Editing a minibinder against a Fusobacterium Abi-like protein

A phenylalanine sits on a helix of the target, an Abi-like protein from Fusobacterium, in a site that also holds several lysines and an arginine. Facing it is a helical minibinder of 80 residues. All structures and changes in binding described here come from calculation, and none has been measured.

Target sequence: MQKLIKTSDELIEHMKNKGIKFNIINEIEAKKFLENNNYYFKLAAYRKNYFKKLNGEYINLEFAYLRELSIIDMELRRIVLEMALDVEHSLKVILLNDIANHFKNSSHDIVSKFLIDNIKISQDIERHSTSNYCGDLINKYSPNFPVWVLLEIISFGDLVKFYNFYSKNYKKIGDRKLLYAIRQIRNAAAHSNCLIYNLKNTNLKTKLNINVKVNKYVISLGKIKEDTRKKKLRIKFFEDFITLLYAYKIFVKSGSLVEKIRKKLKILDMRMLKNKNYFLKNEVITSAYKFFKIIIDDF

Starting binder: SMSLEEQFEEFTSLLRLMLSDEDDDEDEIFQYLLVEGFSQDDAEEIVKHKETMTKLDEEEFEKAFEELEPFIRESFMKAR

In silico complex, binder last:
């Protein structure tokens, strides 16, 4: 039997049947948002922060709460991207300086060996040779890129691969797991993925994957009970975000950049509190906020 | 604007959430696939994995998704 795409009116009825209320944003206003078919599915992802009755209806859920979480998540993604860009720049500076100090005469050979070992990256660079932004650099220096050109034209994911390649074959400077987590959250933010779609605590049997240094950092704050720390760090968002904050502290040495990020985190905190009354009955969200607050206040 | 690969990454991020969550029903997954332009037959093929995949732990889920991903990608590109 062929199924038809739901209209915005049918989506409203579907949400009502799931127990979602429209007392803050009424059905007429919500329908306007739902005229973009994809908006429903992105918004619906945040339902995972809520529990259901036995009959399948969500408990204490308004359309307005889902929209509020989506807005907060958007602002959070913007800060994550900015922080990831700052770490990326610092990592490039570290690599350039280390290569200039220790491998100055073989820098082109390092790049060539890297590209041979990573054919997909080499092919990706070739495909961008017609780009308005990088094409001139690629065409001017291909196929024998200086390190500084390579670092200008590759993605962050490829930068992490170059960092690991350099650390393995030339001089160990880094922590693979730290950079992997940064890549993951940066990519999620860049692709408009939902970061805070599910903040429910995990049980302690779920594997704790966080970097040992990041875990010790959280312990050193002295403000978080062991049980809470273990549960929250098993949540993917917290694992990755806190790893990013830690990496920022160790890689980004500019006091003015750190202070700029601190101000933006304070603005985000104010935004999270703007409609805090929406979330008072949701312990998943309130406990997550309390943990988040301790982390960003220490930054 | 987003590239096709970027569009695919955004699409699969939501699809992963829906396939892993016992509370999302097959109808919602089917509706999402239709909105993304999948054929009825391709959407049905993907949705049939829902019951099994919701029971998997994280590592098993990723393996199962990786095995299904070529079909999902082919169907996604046909829809574009």
């Amino acid at each position: 039997m062929q199924k038809l795409i739901k209209t915005s009116d049918e989506l409203i009825e579907h949400m009502k049947n799931k127990g979602i209320k429209f007392n803050i944003i009424n059905e007429i206003e919500a329908k306007k948002f739902l005229e973009n078919n994809n908006y429903y599915f992105k918004l619906a992802a945040y339902r995972k922060n809520y529990f259901k009755k036995l009959n399948g209806e969500y408990i204490n859920l308004e359309f307005a709460y889902l929209r509020e979480l989506s807005i907060i998540d958007m602002e959070l993604r913007r800060i994550v991207l900015e922080m990831a860009l700052d770490v990326e720049h610092s990592l490039k500076v570290i690599l350039l300086n280390d290569i200039a100090n220790h491998f100055k005469n073989s820098s082109h050979d390092i790049v060539s060996k890297f590209l041979i070992d990573n054919i997909k990256i080499s092919q990706d660079i070739e495909r961008h040779s017609t780009s308005n932004y990088c094409g001139d650099l690629i065409n001017k220096y291909s196929p024998n890129f200086p390190v500084w050109v390579l670092l200008e034209i590759i993605s962050f994911g490829d930068l992490v691969k170059f960092y690991n390649f350099y650390s393995k074959n030339y001089k160990k400077i880094g922590d693979r797991k730290l950079l992997y987590a940064i890549r993951q959250i940066r990519n999620a933010a860049a692709h408009s993925n939902c970061l805070i779609y599910n903040l429910k605590n995990t049980n302690l049997k779920t594997k704790l994957n966080i970097n040992v240094k990041v875990n010790k950092y959280v312990i050193s704050l002295g403000k978080i009970k062991e049980d809470t720390r273990k549960k929250k760090l098993r949540i993917k968002f917290f694992e990755d975000f806190i790893t990013l904050l830690y990496a920022y502290k160790i890689f980004v040495k500019s006091g003015s950049l750190v202070e700029k990020i601190r101000k933006k985190l304070k603005i985000l905190d104010m935004r999270m509190l703007k409609n805090k009354n929406y979330f008072l009955k949701n312990e998943v969200i309130t406990s997550a906020y309390k943990f988040f607050k301790i982390i960003i206040d220490d930054f | 604007s987003m590239s096709l690969e970027e569009q695919f990454e955004e699409f699969t991020s939501l699809l992963r959430l829906m396939l892993s969550d016992e509370d999302d029903d097959e109808d919602e997954i089917f509706q999402y696939l239709l909105v993304e332009g999948f054929s009825q037959d391709d959407a049905e093929e993907i949705v049939k994995h829902k019951e099994t995949m919701t029971k998997l732990d994280e590592e098993e889920f990723e393996k199962a998704f990786e095995e299904l991903e070529p079909f999902i990608r082919e169907s996604f590109m046909k829809a574009r």

At the start, the phenylalanine, target F41, meets L14 from the binder's first helix and Q31, Y32 and V35 from its second. The acidic loop between these helices faces target K18, R47, K48 and K52, while the third helix reaches the target's N-terminus. Each round edits the parent sequence, meaning the best binder design so far.

Problem 1. What does S13A, in the first helix, do to predicted binding?

Solution. It makes little difference, and the parent sequence stays. Serine both rests against target N193 and hydrogen bonds to it. Alanine keeps the packing without the bond, which suggests that the hydroxyl adds little.

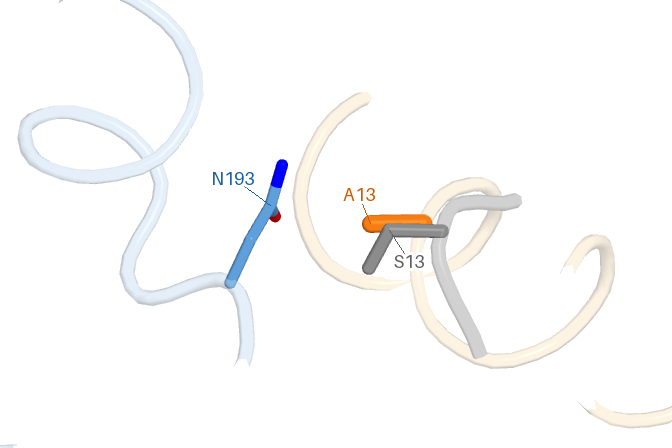
S13A is shown beside target N193, with the old side chain in gray, the new one in orange and the target in blue. These views use one predicted model apiece and draw its polar contacts as dashes; the text counts only contacts that most of the models share.

Problem 2. How does Q40R, in the third helix, fare?

Solution. The calculation disfavors it, so it is dropped. Glutamine lies against target Q2 and hydrogen bonds to the backbone of target K3. The arginine cannot be placed reliably, leaving its contacts unknown. A long, positive side chain may be a poor match for this lysine-bearing stretch.

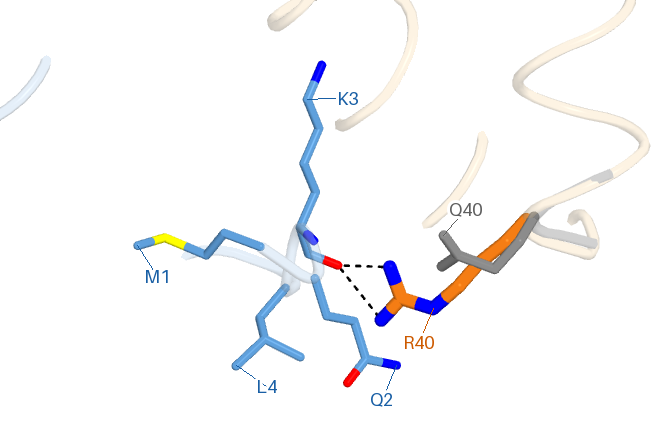
Q40R is shown with target M1, Q2, K3 and L4.

Problem 3. S13G+E36Q+Q40N puts an edit in each of the first three helices. What follows?

Solution. The result is a far better predicted binder and becomes the parent sequence. G13 only grazes target N193. Q36 forms a hydrogen bond to target N38, which the glutamate hardly reached. N40 retains the contacts with target Q2 and the K3 backbone using a shorter amide. Elsewhere, binder E28 gains packing against target Y40, and binder L34 against target L4. The second helix may be seated more closely, but no single edit can be credited.

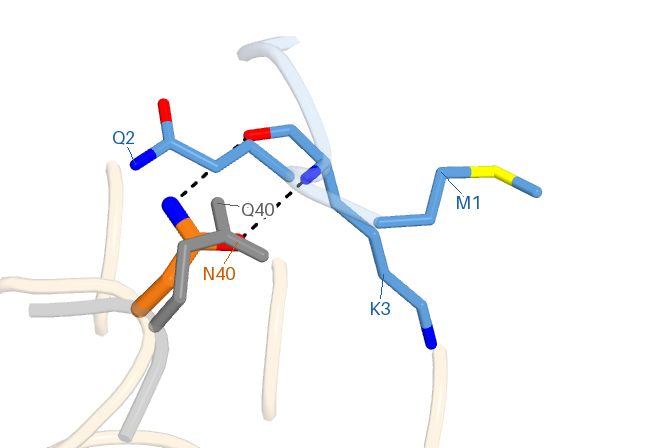
Q40N is shown with target M1, Q2 and K3.

Problem 4. Does removing a loop charge with D57S matter?

Solution. Predicted binding is essentially unchanged, and D57 stays. Neither aspartate nor serine makes a lasting contact with the target, consistent with a position outside the interface.

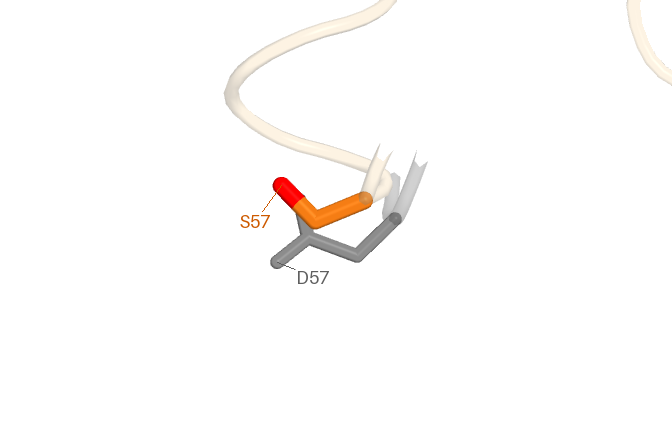
D57S is shown, with no target residue near enough to draw.

Problem 5. What is the effect of M2K, near the binder's N-terminus?

Solution. This edit is favored by the calculation and joins the parent sequence. Methionine has no persistent contact, and lysine merely brushes target S192. A charged side chain may suit an exposed terminus, but the contacts do not explain the gain.

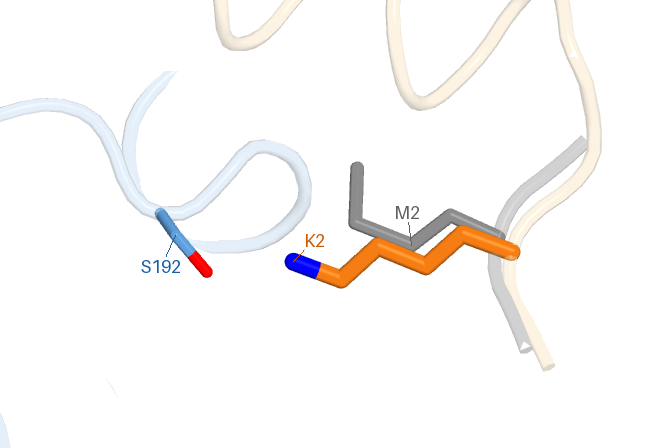
M2K is shown with target S192.

Problem 6. L17I moves a side-chain branch point in the first helix. How does the calculation respond?

Solution. It finds the two designs about equal, so leucine remains. Both residues lie against target Y197. Isoleucine also packs against target K48 and hydrogen bonds to it through the binder backbone, without an evident benefit. Either hydrophobic shape seems adequate beside the aromatic ring.

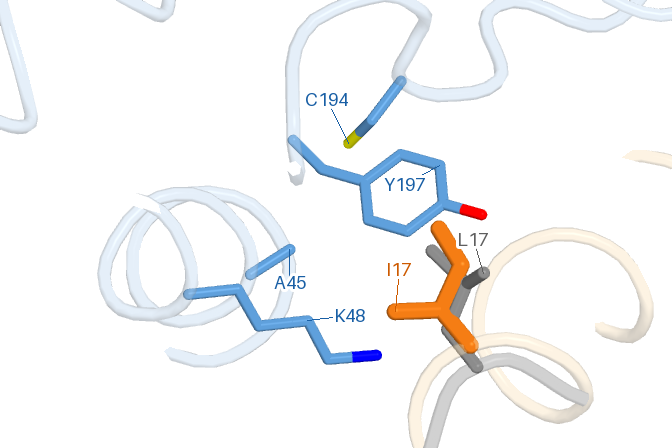
L17I is shown with target A45, K48, C194 and Y197.

Problem 7. What comes of G13Y+L34E+V35W, across the first two helices?

Solution. The calculation strongly disfavors the combination, and it is discarded. In the parent sequence, G13 skims target N193, L34 rests on target K3, L4 and I5, and V35 meets target I5, N37 and F41. None of the replacements has a dependable modelled position. The large rings may crowd the interface, and glutamate may spoil a nonpolar patch, but their effects cannot be separated.

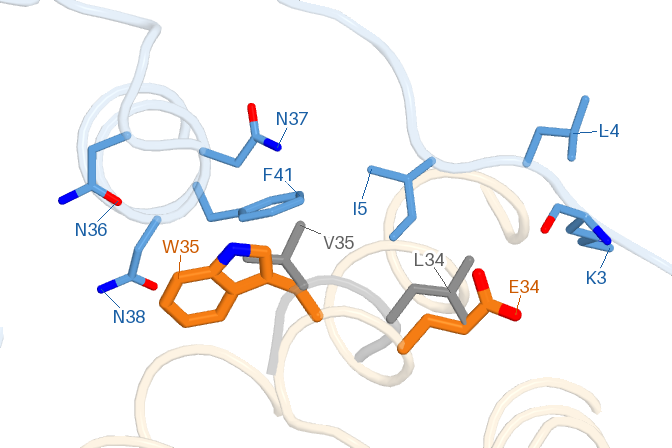
L34E+V35W is shown with target residues including K3, L4, I5, N37 and F41.

Problem 8. N40V exchanges an amide for a branched hydrocarbon. How does it compare?

Solution. It gives a poorer predicted binder, and N40 is retained. Asparagine hydrogen bonds to target Q2 and the K3 backbone, whereas valine's side chain cannot form such bonds and keeps no stable contact. Binder L34 also loses target K3 and L4, and binder Q31 loses its packing against target K6. The amide plausibly helps hold the target's N-terminal segment against the second helix.

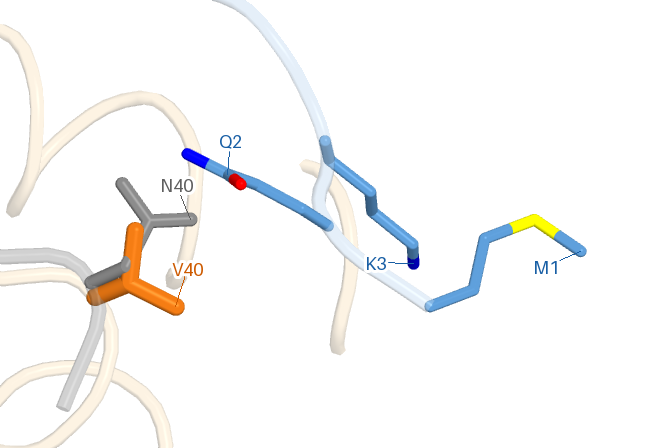
N40V is shown with target M1, Q2 and K3.

Problem 9. What happens with E10L, in the first helix?

Solution. Predicted binding weakens, and the edit is left behind. Glutamate forms a salt bridge with target K42 and lies against target H191 and S192. Leucine keeps only the S192 contact. Binder L14 also loses target K42, although binder D24 gains a salt bridge to target K48. This polar patch appears to suit glutamate better than a hydrocarbon.

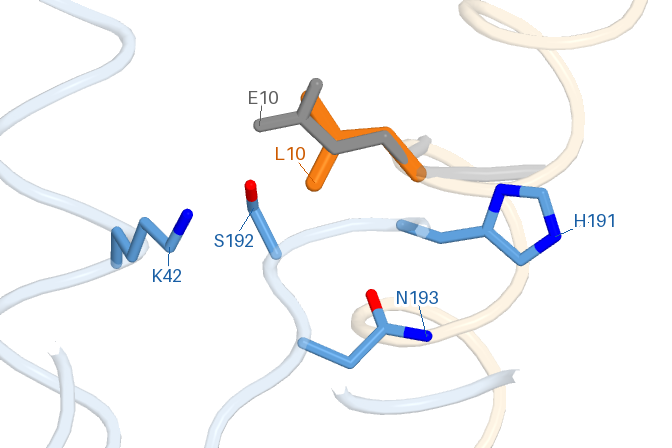
E10L is shown with target K42, H191, S192 and N193.

Problem 10. How does E10A+D23E+Y32I, spanning the first two helices and their connecting loop, perform?

Solution. It is a much poorer predicted binder, so the parent sequence stands. A10 loses the salt bridge to target K42 and only skims target H191 and N193. E23 has faint contact with target K52 and K200, where aspartate packed against K52. I32 still meets target F41, though without an aromatic ring. Binder D24 again gains a bridge to target K48, while binder E28 loses its packing against target Y40. Round 9 makes the loss of E10 a likely contributor, but the other edits may share the cost.

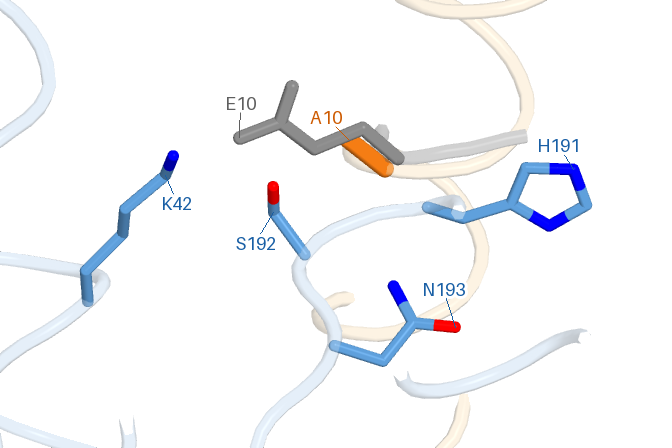
E10A is shown with target K42, H191, S192 and N193.

Problem 11. D24Y places an aromatic ring in the acidic loop. What is the result?

Solution. The calculation favors it, and Y24 enters the parent sequence. Aspartate's salt bridge to target R47 gives way to packing against target A44 and A45 and hydrogen bonds to the backbone of target F41 and A45. The small alanines presumably leave room for the ring, letting its hydroxyl reach the main chain. The backbone of binder D23 also gains a hydrogen bond to target R47. The predicted improvement comes despite binder E10 losing its bridge to target K42, and binder E28 and V35 losing packing against target Y40 and F41, respectively.

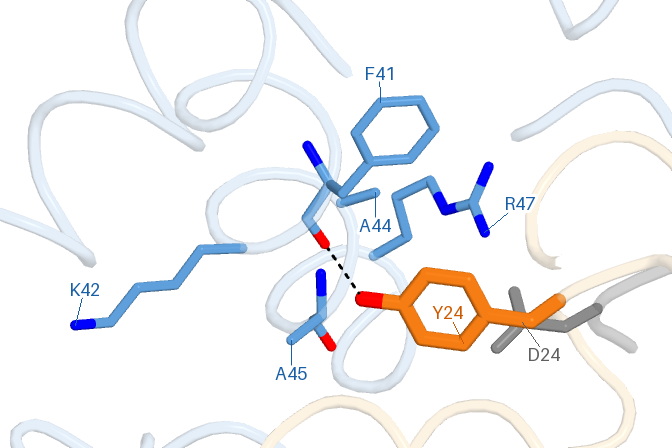
D24Y is shown with target F41, K42, A44, A45 and R47.

Problem 12. What does a smaller ring, Y24H, do at the same position?

Solution. Histidine makes a poorer predicted binder and is not kept. It only brushes target A44, A45 and R47, and the hydrogen bonds to the target backbone disappear. Binder M18 loses target F41, while binder V35 regains it and binder E10 recovers its salt bridge. Histidine is probably too short to reproduce tyrosine's fit.

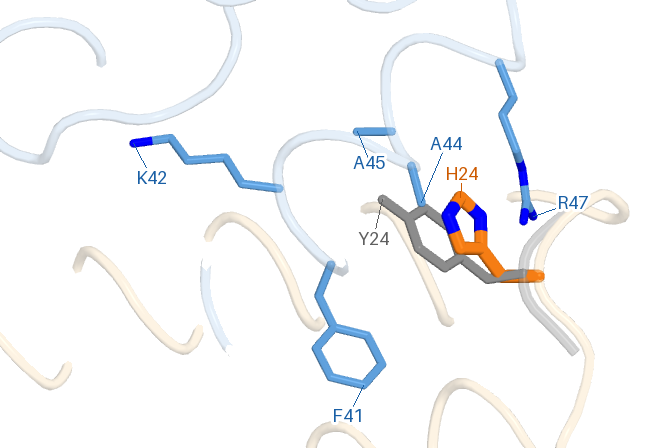
Y24H is shown with target F41, K42, A44, A45 and R47.

Problem 13. How does T12V+Y24W+N40R compare with the parent sequence?

Solution. It is disfavored by the calculation and set aside. Position 12, in the first helix, has no lasting contact either way. W24 packs against target F41, A44, A45 and R47 but lacks tyrosine's hydrogen bonds. R40 bonds to the target K3 backbone but loses target Q2, and binder L34 slips from target K3 and L4. New contacts between binder D21 and target Y197, and the restored E10 salt bridge, do not compensate. The edits at 24 and 40 are both plausible causes.

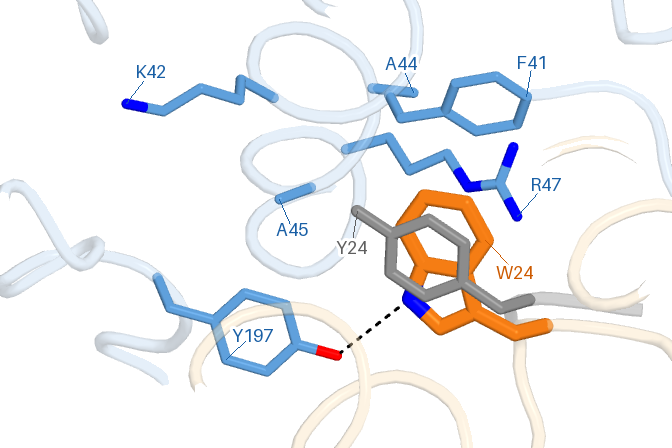
Y24W is shown with target residues including F41, A44, A45, R47 and Y197.

Problem 14. What does the calculation make of G13A+Y24N+Y32L?

Solution. It disfavors the set by a wide margin, and the parent sequence is unchanged. A13 rests against target N193, and L32 keeps contact with target F41. N24 hydrogen bonds to target R47 but gives up tyrosine's packing and backbone bonds. Binder D23 loses its bond to target R47, binder E10 loses target H191, and binder K2 comes near the like charge of target K42, though binder V35 regains target F41. Losing Y24 probably matters. Both rounds that replace Y32 fare very badly, but neither isolates it.

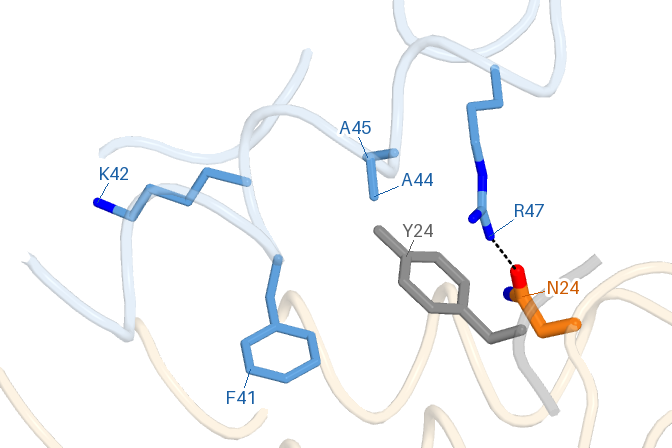
Y24N is shown with target F41, K42, A44, A45 and R47.

The best design overall comes from round 11. It carries M2K+S13G+D24Y+E36Q+Q40N, has a confidently modelled interface, and is a far better predicted binder than the start.

Final binder: SKSLEEQFEEFTGLLRLMLSDEDYDEDEIFQYLLVQGFSNDDAEEIVKHKETMTKLDEEEFEKAFEELEPFIRESFMKAR

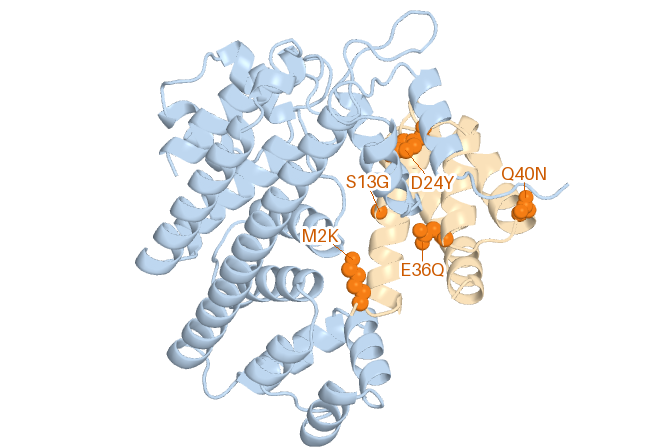
The final complex is shown with the target in pale blue, the binder in pale orange and the side chains that differ from the start as orange spheres.

The predictions favor a binder that surrounds target F41 with L14, M18, Q31 and Y32, covers target I5 with nonpolar L34 and V35, and offers leucine or isoleucine at 17 to target Y197. In the best design, binder acids at 21, 23, 25, 27 and 28 pair with the target's basic residues, although none is tested alone. At binder position 24, tyrosine is preferred, apparently because it combines packing with hydrogen bonds to the target backbone. The calculation also favors glutamate at 10 and an amide at 40. A small residue at 13 and glutamine at 36 belong to the favored combination, and lysine at 2 helps for reasons that remain unclear.

The predictions argue against leucine at 10, histidine at 24, and valine or arginine at 40. More tentatively, since the evidence comes from combined edits, they discourage large rings at 13 and 35, a charge at 34, tryptophan or asparagine at 24, and removal of the aromatic ring at 32.